# A minibinder against a GAF domain-containing protein

Target, a GAF domain-containing protein: MTDYALLARQLRALLDTRDWLTNSAQTSAFLMQELPELNWVGFYLQRQPQVLSLGPFQGKPACHPIPFSKGVCGAAARSRQTQRVDDVHAIADHIACDSASQSELVVPVIAEDGELWGVLDLDSPVTGRFSAEDQNGIEGLIEVFREQTELRSQP

Starting binder: QRRKRTVEEFDDLVGLYTHIIKTYAGDPAMVRQLKAQFRQVLREKNRAQGTNRDPDEIIEEQLQ

Backbone model:
Amino acid sequence: MTDYALLARQLRALLDTRDWLTNSAQTSAFLMQELPELNWVGFYLQRQPQVLSLGPFQGKPACHPIPFSKGVCGAAARSRQTQRVDDVHAIADHIACDSASQSELVVPVIAEDGELWGVLDLDSPVTGRFSAEDQNGIEGLIEVFREQTELRSQP
Amino acid sequence: QRRKRTVEEFDDLVGLYTHIIKTYAGDPAMVRQLKAQFRQVLREKNRAQGTNRDPDEIIEEQLQ
């Protein structure tokens, strides 16, 4: 059982700067290391209106750019709500960058001014990898990232 | 510019590195790399808290 309270304290301790590039790189590495059964984890950033650019990540090379109109990442960006997909092959709007991915969790990251900064995207080769508890825990880790990091809505 | 960690945050980071090194105990190259990172954190802890503990002694205590 994942101890998200401990992970939140450890992430807070790890993030020792306000710099978004450093912190998103460290957060990606931390999540890949500490959460089992991930094959990709990273950030996509809104550097242009309505388009997600590839940011720091762990895993195999990824698709980019991702318009807000496409994929699970686009859905999270448009809705400003976490998207939790138990089976990526059961949805028509999935962008298949890595054939090994079976489930996906995408958490929107809101900047200090209330605008979308980007999304955290996690992929797993196991269907149903992300429970409601995992969603809540990972949303809590993103809150630590937001508190520790200076996030402006325009890169 | 790095922010200053609290005493509690250093304790949490020590716990994290201890856990990671134990996870990779069968990989000597990874353990060496992780210990190098752990030493750096422990030097920062010394500076922040005005202590001068030998990082390798602390690491040995944590891993026993």

All structures and binding outcomes here were computed, and none was measured.

## The N-terminal loop, helix 1 and outlying positions

Trial 1 examined Q1R/R2N/L16V on the starting binder, the first parent. Binder Q1 had grazed target D16 and T17, R2 had formed a salt bridge with target D16, and L16 in helix 1 had rested against target Q10 and F30. Predicted binding was diminished. The variant could not be placed reliably on the target. Losing the charge pair or shortening the leucine could each have been responsible, but the edits were not separated.

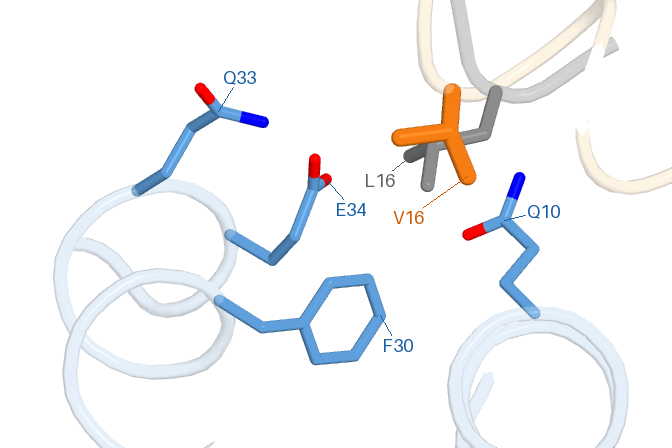
L16V beside target Q10, F30, Q33 and E34, with the old side chain in gray, the new one in orange and target residues in blue. Only one of the repeated predictions is pictured each time, with dashes for its possible hydrogen bonds; the text goes by what most predictions agree on, which may be fewer bonds.

Trial 2 made P55V in helix 3, where the proline had no lasting contact with the target. The binder carrying it was predicted to match the parent, which was retained. Valine also stayed clear of the interface. Binder E44 no longer sat near the like charge of target D16, but this brought no evident benefit.

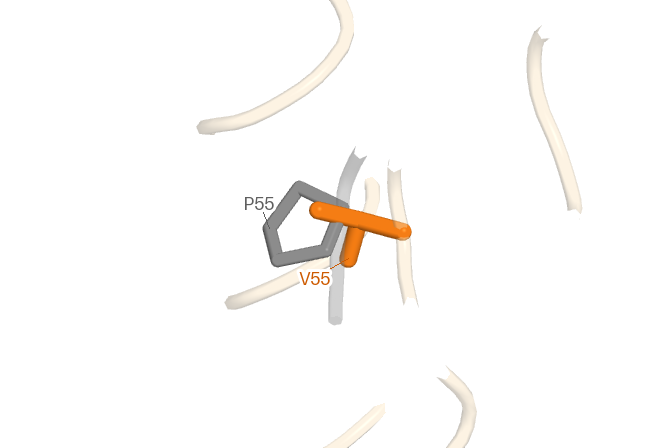
P55V, with no target residue near enough to draw.

Trial 3 made N52S at a binder loop position that did not engage the target. The edit rendered the binder neither more nor less potent in the prediction and was not kept. Serine found no partner either, and binder E44 again lost its proximity to target D16 without apparent effect.

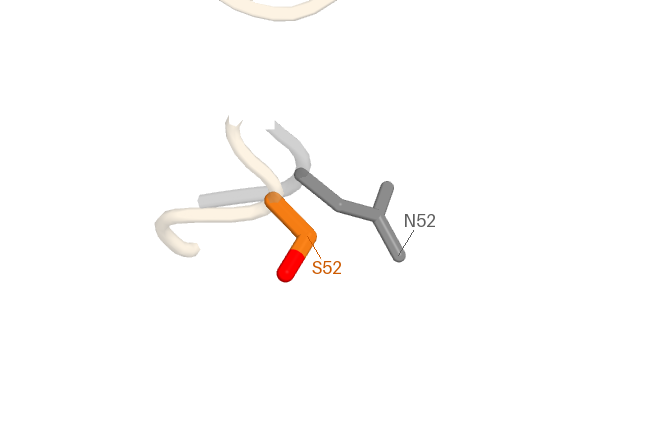
N52S, with no target residue in drawing range.

Trial 4 examined R3D in the N-terminal loop. Binder R3 had hydrogen-bonded to the backbone of target R12 and L15, and lay against target D16, to which it was also bonded backbone to backbone. Computed binding was diminished, and no dependable pose emerged. Arginine can donate hydrogen bonds to backbone carbonyls, whereas aspartate cannot, and its charge may also have been repelled by target D16.

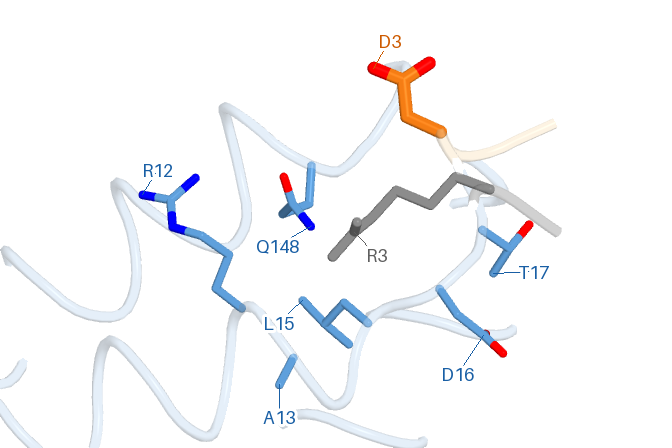
R3D laid onto the parent's pose, near target R12, L15 and D16.

Trial 5 tried R3Q, replacing the same backbone-binding arginine with a neutral amide. This binder was predicted to underperform the parent by a wide margin, and its placement was uncertain. Since glutamine adds no negative charge, repulsion alone could not explain both results at this position. The site probably needed arginine's reach, positive charge and ability to donate several hydrogen bonds.

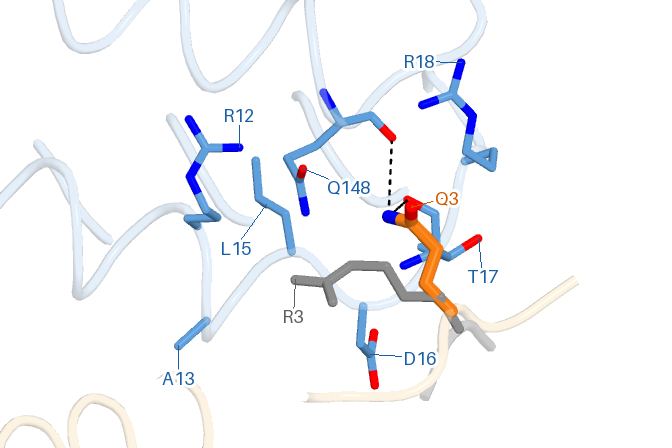
R3Q near target R12, L15, D16 and T17.

Trial 6 made E9D in helix 1, shortening a glutamate that leaned on target A13. The edit left the binder's modelled potency about the same and was not adopted. Aspartate still lay against that alanine, which suggested that the contact did not depend on the longer side chain.

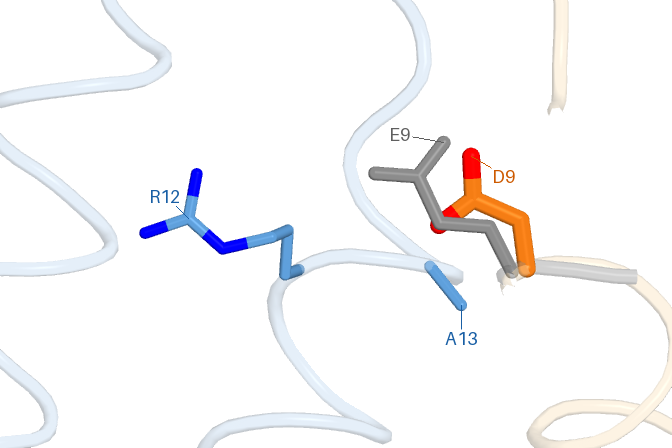
E9D beside target R12 and A13.

Trial 7 examined R5E. This loop arginine had hydrogen-bonded to the backbone of target A13 and L14 and lain against target D16 in a salt bridge. Predicted binding was greatly diminished, with no reliable pose. Reversing the charge probably removed the hydrogen bonds and turned an attraction to target D16 into a repulsion.

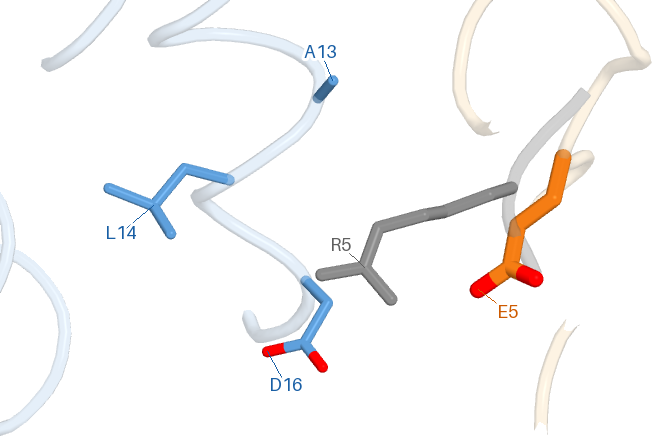
R5E laid onto the parent's pose, with target A13, L14 and D16.

## Helix 1 opposite target Q33 and E34

Trial 8 made T23Q in helix 1, where threonine had no consistent contact with the target. The binder carrying it outperformed the parent in predicted binding and became the new parent. Binder Q23 formed a hydrogen bond with target Q33. Glutamine's longer, flexible side chain probably brought a polar group within reach of a partner too distant for threonine.

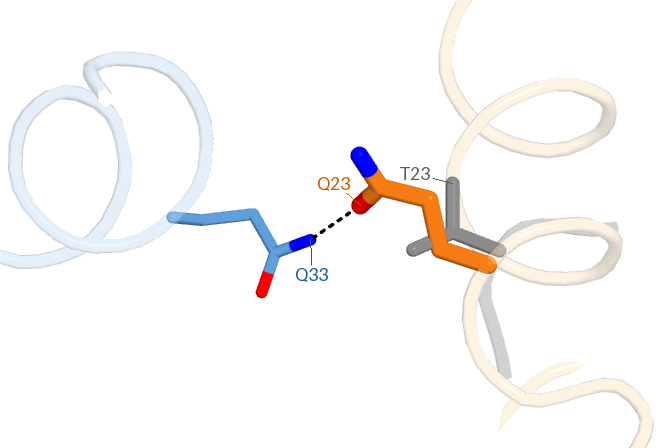
T23Q with target Q33.

Trial 9 combined I20L/Q40R/I58V. Binder I20 had packed against target Q33, while Q40 in helix 2 and I58 in helix 3 lay outside the interface. The edits rendered the binder less potent in the model and were dropped. Binder L20 only brushed target Q33 and E34, the hydrogen bond from binder Q23 disappeared, and the other two new residues made no steady contact. The visible changes centred on position 20, though any of the edits could have contributed.

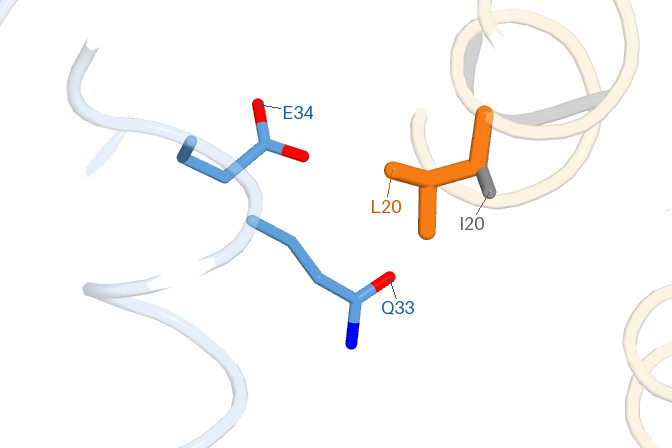
I20L from the combined edit, with target Q33 and E34.

Trial 10 examined I20L alone, again replacing the isoleucine that lay against target Q33. Computed binding was diminished. Leucine kept that contact, but binder Q23 again lost its hydrogen bond to the same residue. Moving the side-chain branch may have disturbed the local fit, and in this parent the edit was unfavorable even without its two companions.

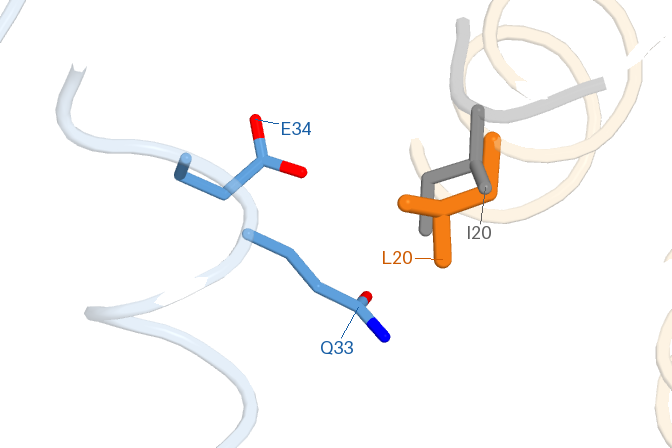
I20L alone, with target Q33 and E34.

Trial 11 made H19R in helix 1, where histidine had hydrogen-bonded to target E34. This binder was predicted to underperform the parent. Arginine formed a salt bridge with target E34 and a hydrogen bond with target Q10, but binder L16 lost a contact with target E34 and binder Q23 lost its bond to target Q33. In this setting, the new interactions apparently did not repay the disturbance to their neighbours.

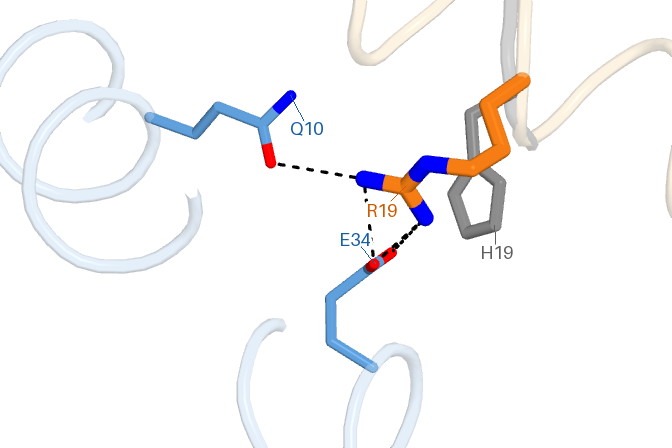
H19R with target Q10 and E34.

## The N-terminal loop and the length of helix 1

Trial 12 combined Q1R/R2V/E9G. Binder Q1 had lightly touched target D16 and T17, R2 had paired with the charge of target D16, and E9 had rested on target A13. The edits rendered the binder far less potent in the prediction, and no trustworthy pose remained. As in trial 1, arginine at position 1 did not rescue a variant lacking R2. Glycine may also have loosened helix 1, so the loss could not be assigned to one edit.

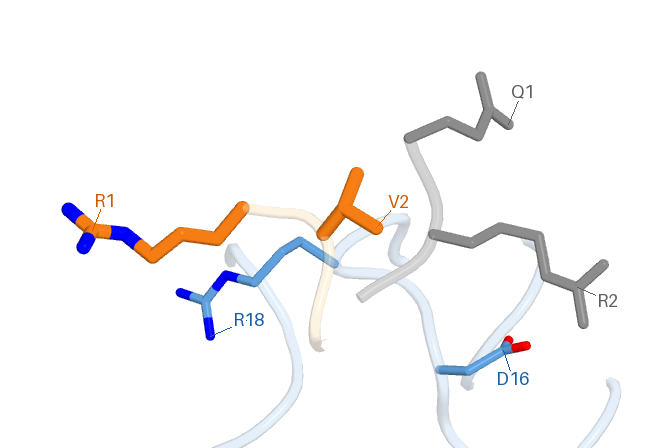
Q1R/R2V laid onto the parent's pose, with target D16 and R18.

Trial 13 examined G15Q, adding a side chain where a helix 1 glycine had only skimmed target Q10. Modelled binding was diminished. The glutamine reached target L6, so the contacts alone did not explain the decline. One possibility was that holding a polar amide beside a leucine cost more than the added contact returned.

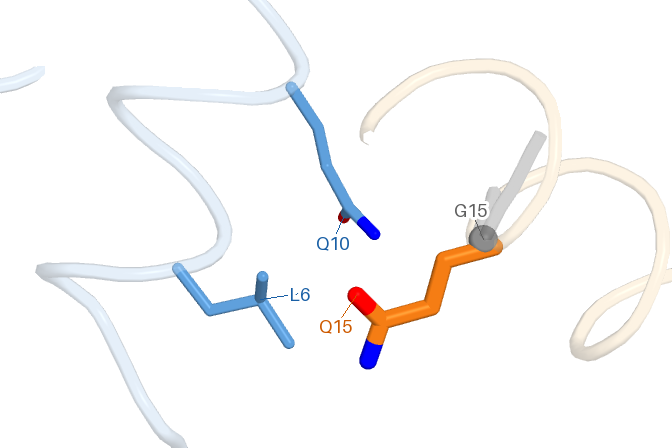
G15Q with target L6 and Q10.

Trial 14 made R3P, replacing the loop residue that bonded to the backbone of target R12, L15 and D16. The binder carrying it fell far short of the parent in predicted binding and could not be positioned with confidence. Proline lacks both arginine's side-chain donors and a backbone NH, and it restricts the shape of a loop. Together with the aspartate and glutamine results, this pointed to a specific need for arginine.

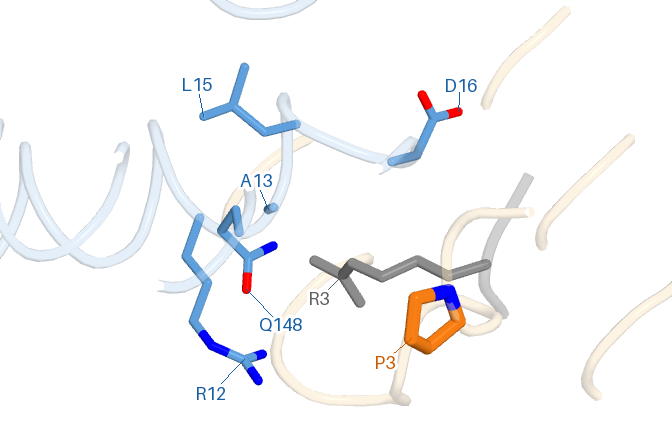
R3P laid onto the parent's pose, near target R12, L15 and D16.

Trial 15 made F10L in helix 1, at a phenylalanine with no sustained target contact. The edit rendered the binder more potent in the model and was carried forward with T23Q. Leucine did not engage the target either, but binder R5 settled against target A13 and gave up its hydrogen bond to the backbone of target L14. Altered packing within the binder may have shifted the loop, although the contacts did not clearly account for the gain.

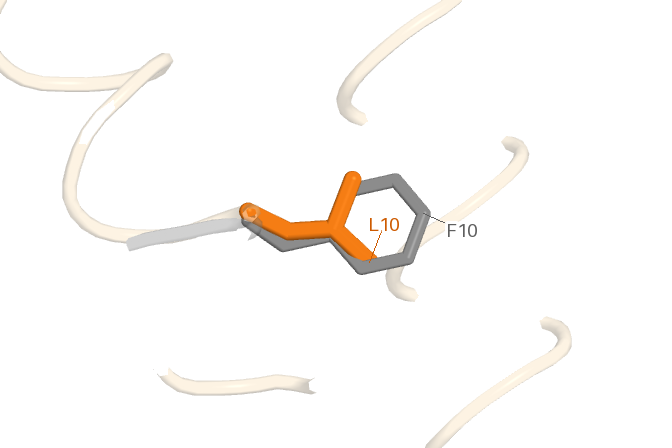
F10L, with no target residue close enough to show.

Trial 16 examined K22R, at a helix 1 lysine that had no regular partner on the target. Predicted binding was essentially unaffected, and the parent stayed. Arginine likewise made no steady contact, so exchanging one positive side chain for another probably changed little at the interface.

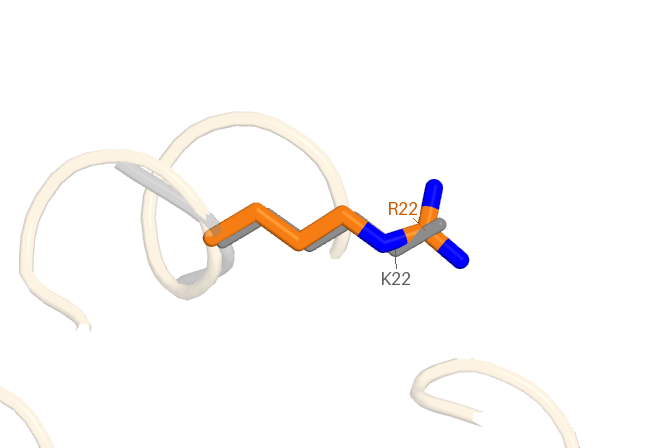
K22R, with no target residue near enough to appear.

Trial 17 repeated G15Q on the parent that now held F10L, where the glycine still only grazed target Q10. This binder was computed to underperform the parent. Glutamine again lay against target L6. The same result in two backgrounds suggested that it was a poor fit here, though other side chains were not tested.

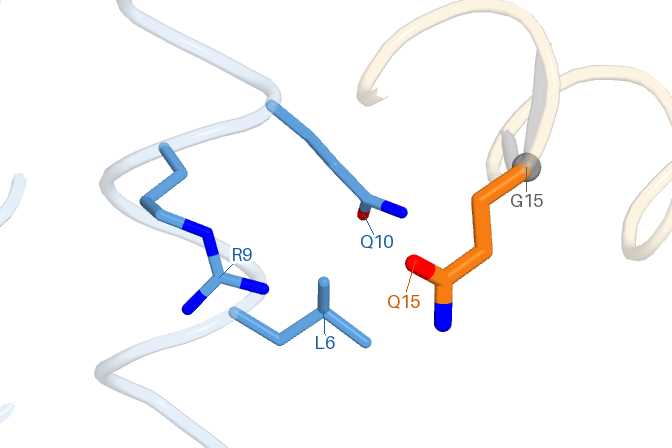
G15Q with target L6, R9 and Q10.

Trial 18 combined H19R/I20L/M30K. Binder H19 had hydrogen-bonded to target E34, I20 had rested against target Q33, and M30 in helix 2 had no stable target contact. The edits rendered the binder more potent in the prediction, and all three passed into the new parent. Binder R19 formed a salt bridge with target E34, L20 lay against target Q33, and K30 stayed off the interface. Binder Q23 lost its hydrogen bond, while binder R5 and L16 lost their packing against target A13 and E34, respectively.

The contacts did not explain this result. H19R and I20L had each lowered predicted binding alone, before F10L was present. The two neighbours may have fitted better together, or M30K or the F10L background may have changed how helix 1 sat, but no variant distinguished these possibilities.

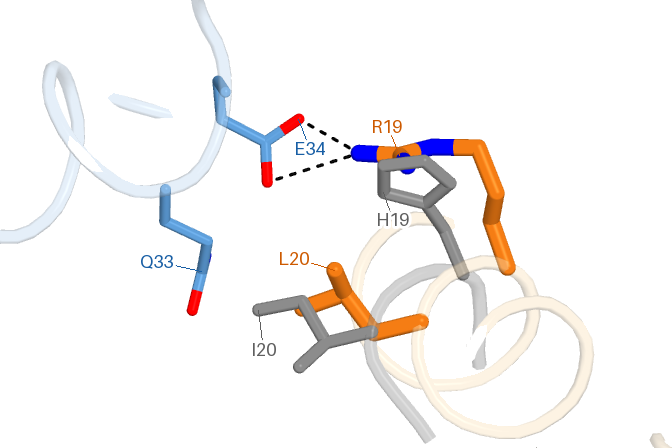
H19R/I20L with target Q33 and E34.

Trial 19 examined E9R/L13P/R19E, all in helix 1. Binder E9 had touched target A13, L13 had packed against target A13 and L14, and R19 had formed the salt bridge with target E34. Predicted binding was sharply diminished, no credible pose was found, and the parent was retained. Proline probably disrupted the helix while removing a hydrophobic contact, and glutamate at position 19 would have faced a like charge. The share of each edit remained unknown.

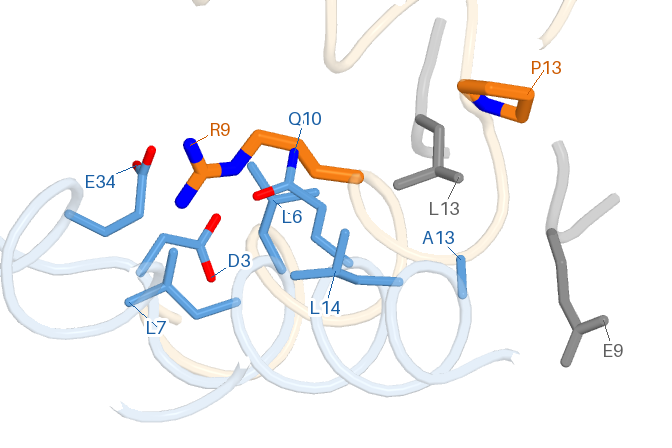
E9R/L13P laid onto the parent's pose, near target Q10, A13, L14 and E34.

## The whole interface

The best design came from trial 18 and carried F10L/H19R/I20L/T23Q/M30K. It was predicted to bind far better than the starting binder, and its interface was modelled with confidence.

Final binder: QRRKRTVEELDDLVGLYTRLIKQYAGDPAKVRQLKAQFRQVLREKNRAQGTNRDPDEIIEEQLQ

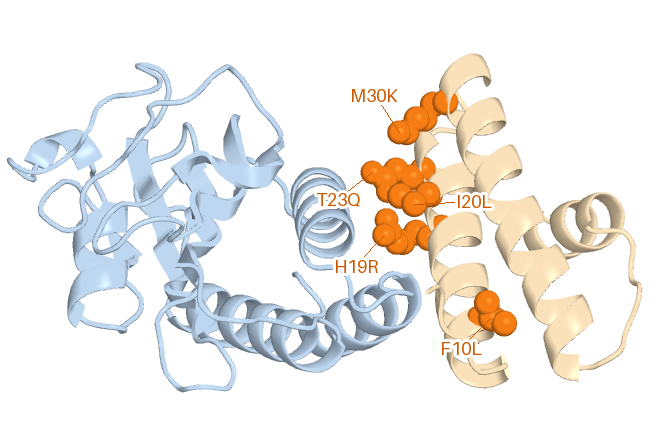
The final complex, with the target in pale blue, the binder in pale orange and side chains that differ from the start as orange spheres.

The predictions favored an arginine-rich binder loop around target D16. Binder R2 and R5 formed salt bridges with it, while R3 and R5 hydrogen-bonded to the nearby target backbone. Single edits supported arginine at positions 3 and 5, whereas the evidence for R2 came only from combined edits.

Along helix 1, the favored design placed binder L13 against target A13 and L14, and binder L16 against target Q10 and F30. Binder D12, which was never edited, paired with target R9, and either acidic residue served at binder position 9. Farther along, the predictions favored a hydrogen-bond donor or positive charge at position 19 for target E34, and an aliphatic side chain at position 20 for target Q33. Binder R19 and L20 were favored only together, in a design that also held K30 and L10. F10L and T23Q each helped as single edits, although neither residue held a steady target contact in the final model.

The predictions argued against replacing the loop arginines, putting acidic residues in the loop facing target D16, and placing proline at binder position 3 or glutamine at position 15. Combinations that introduced glycine or proline into helix 1 also fared poorly. An added contact did not reliably improve computed binding, and an edit's value could depend on the residues that accompanied it.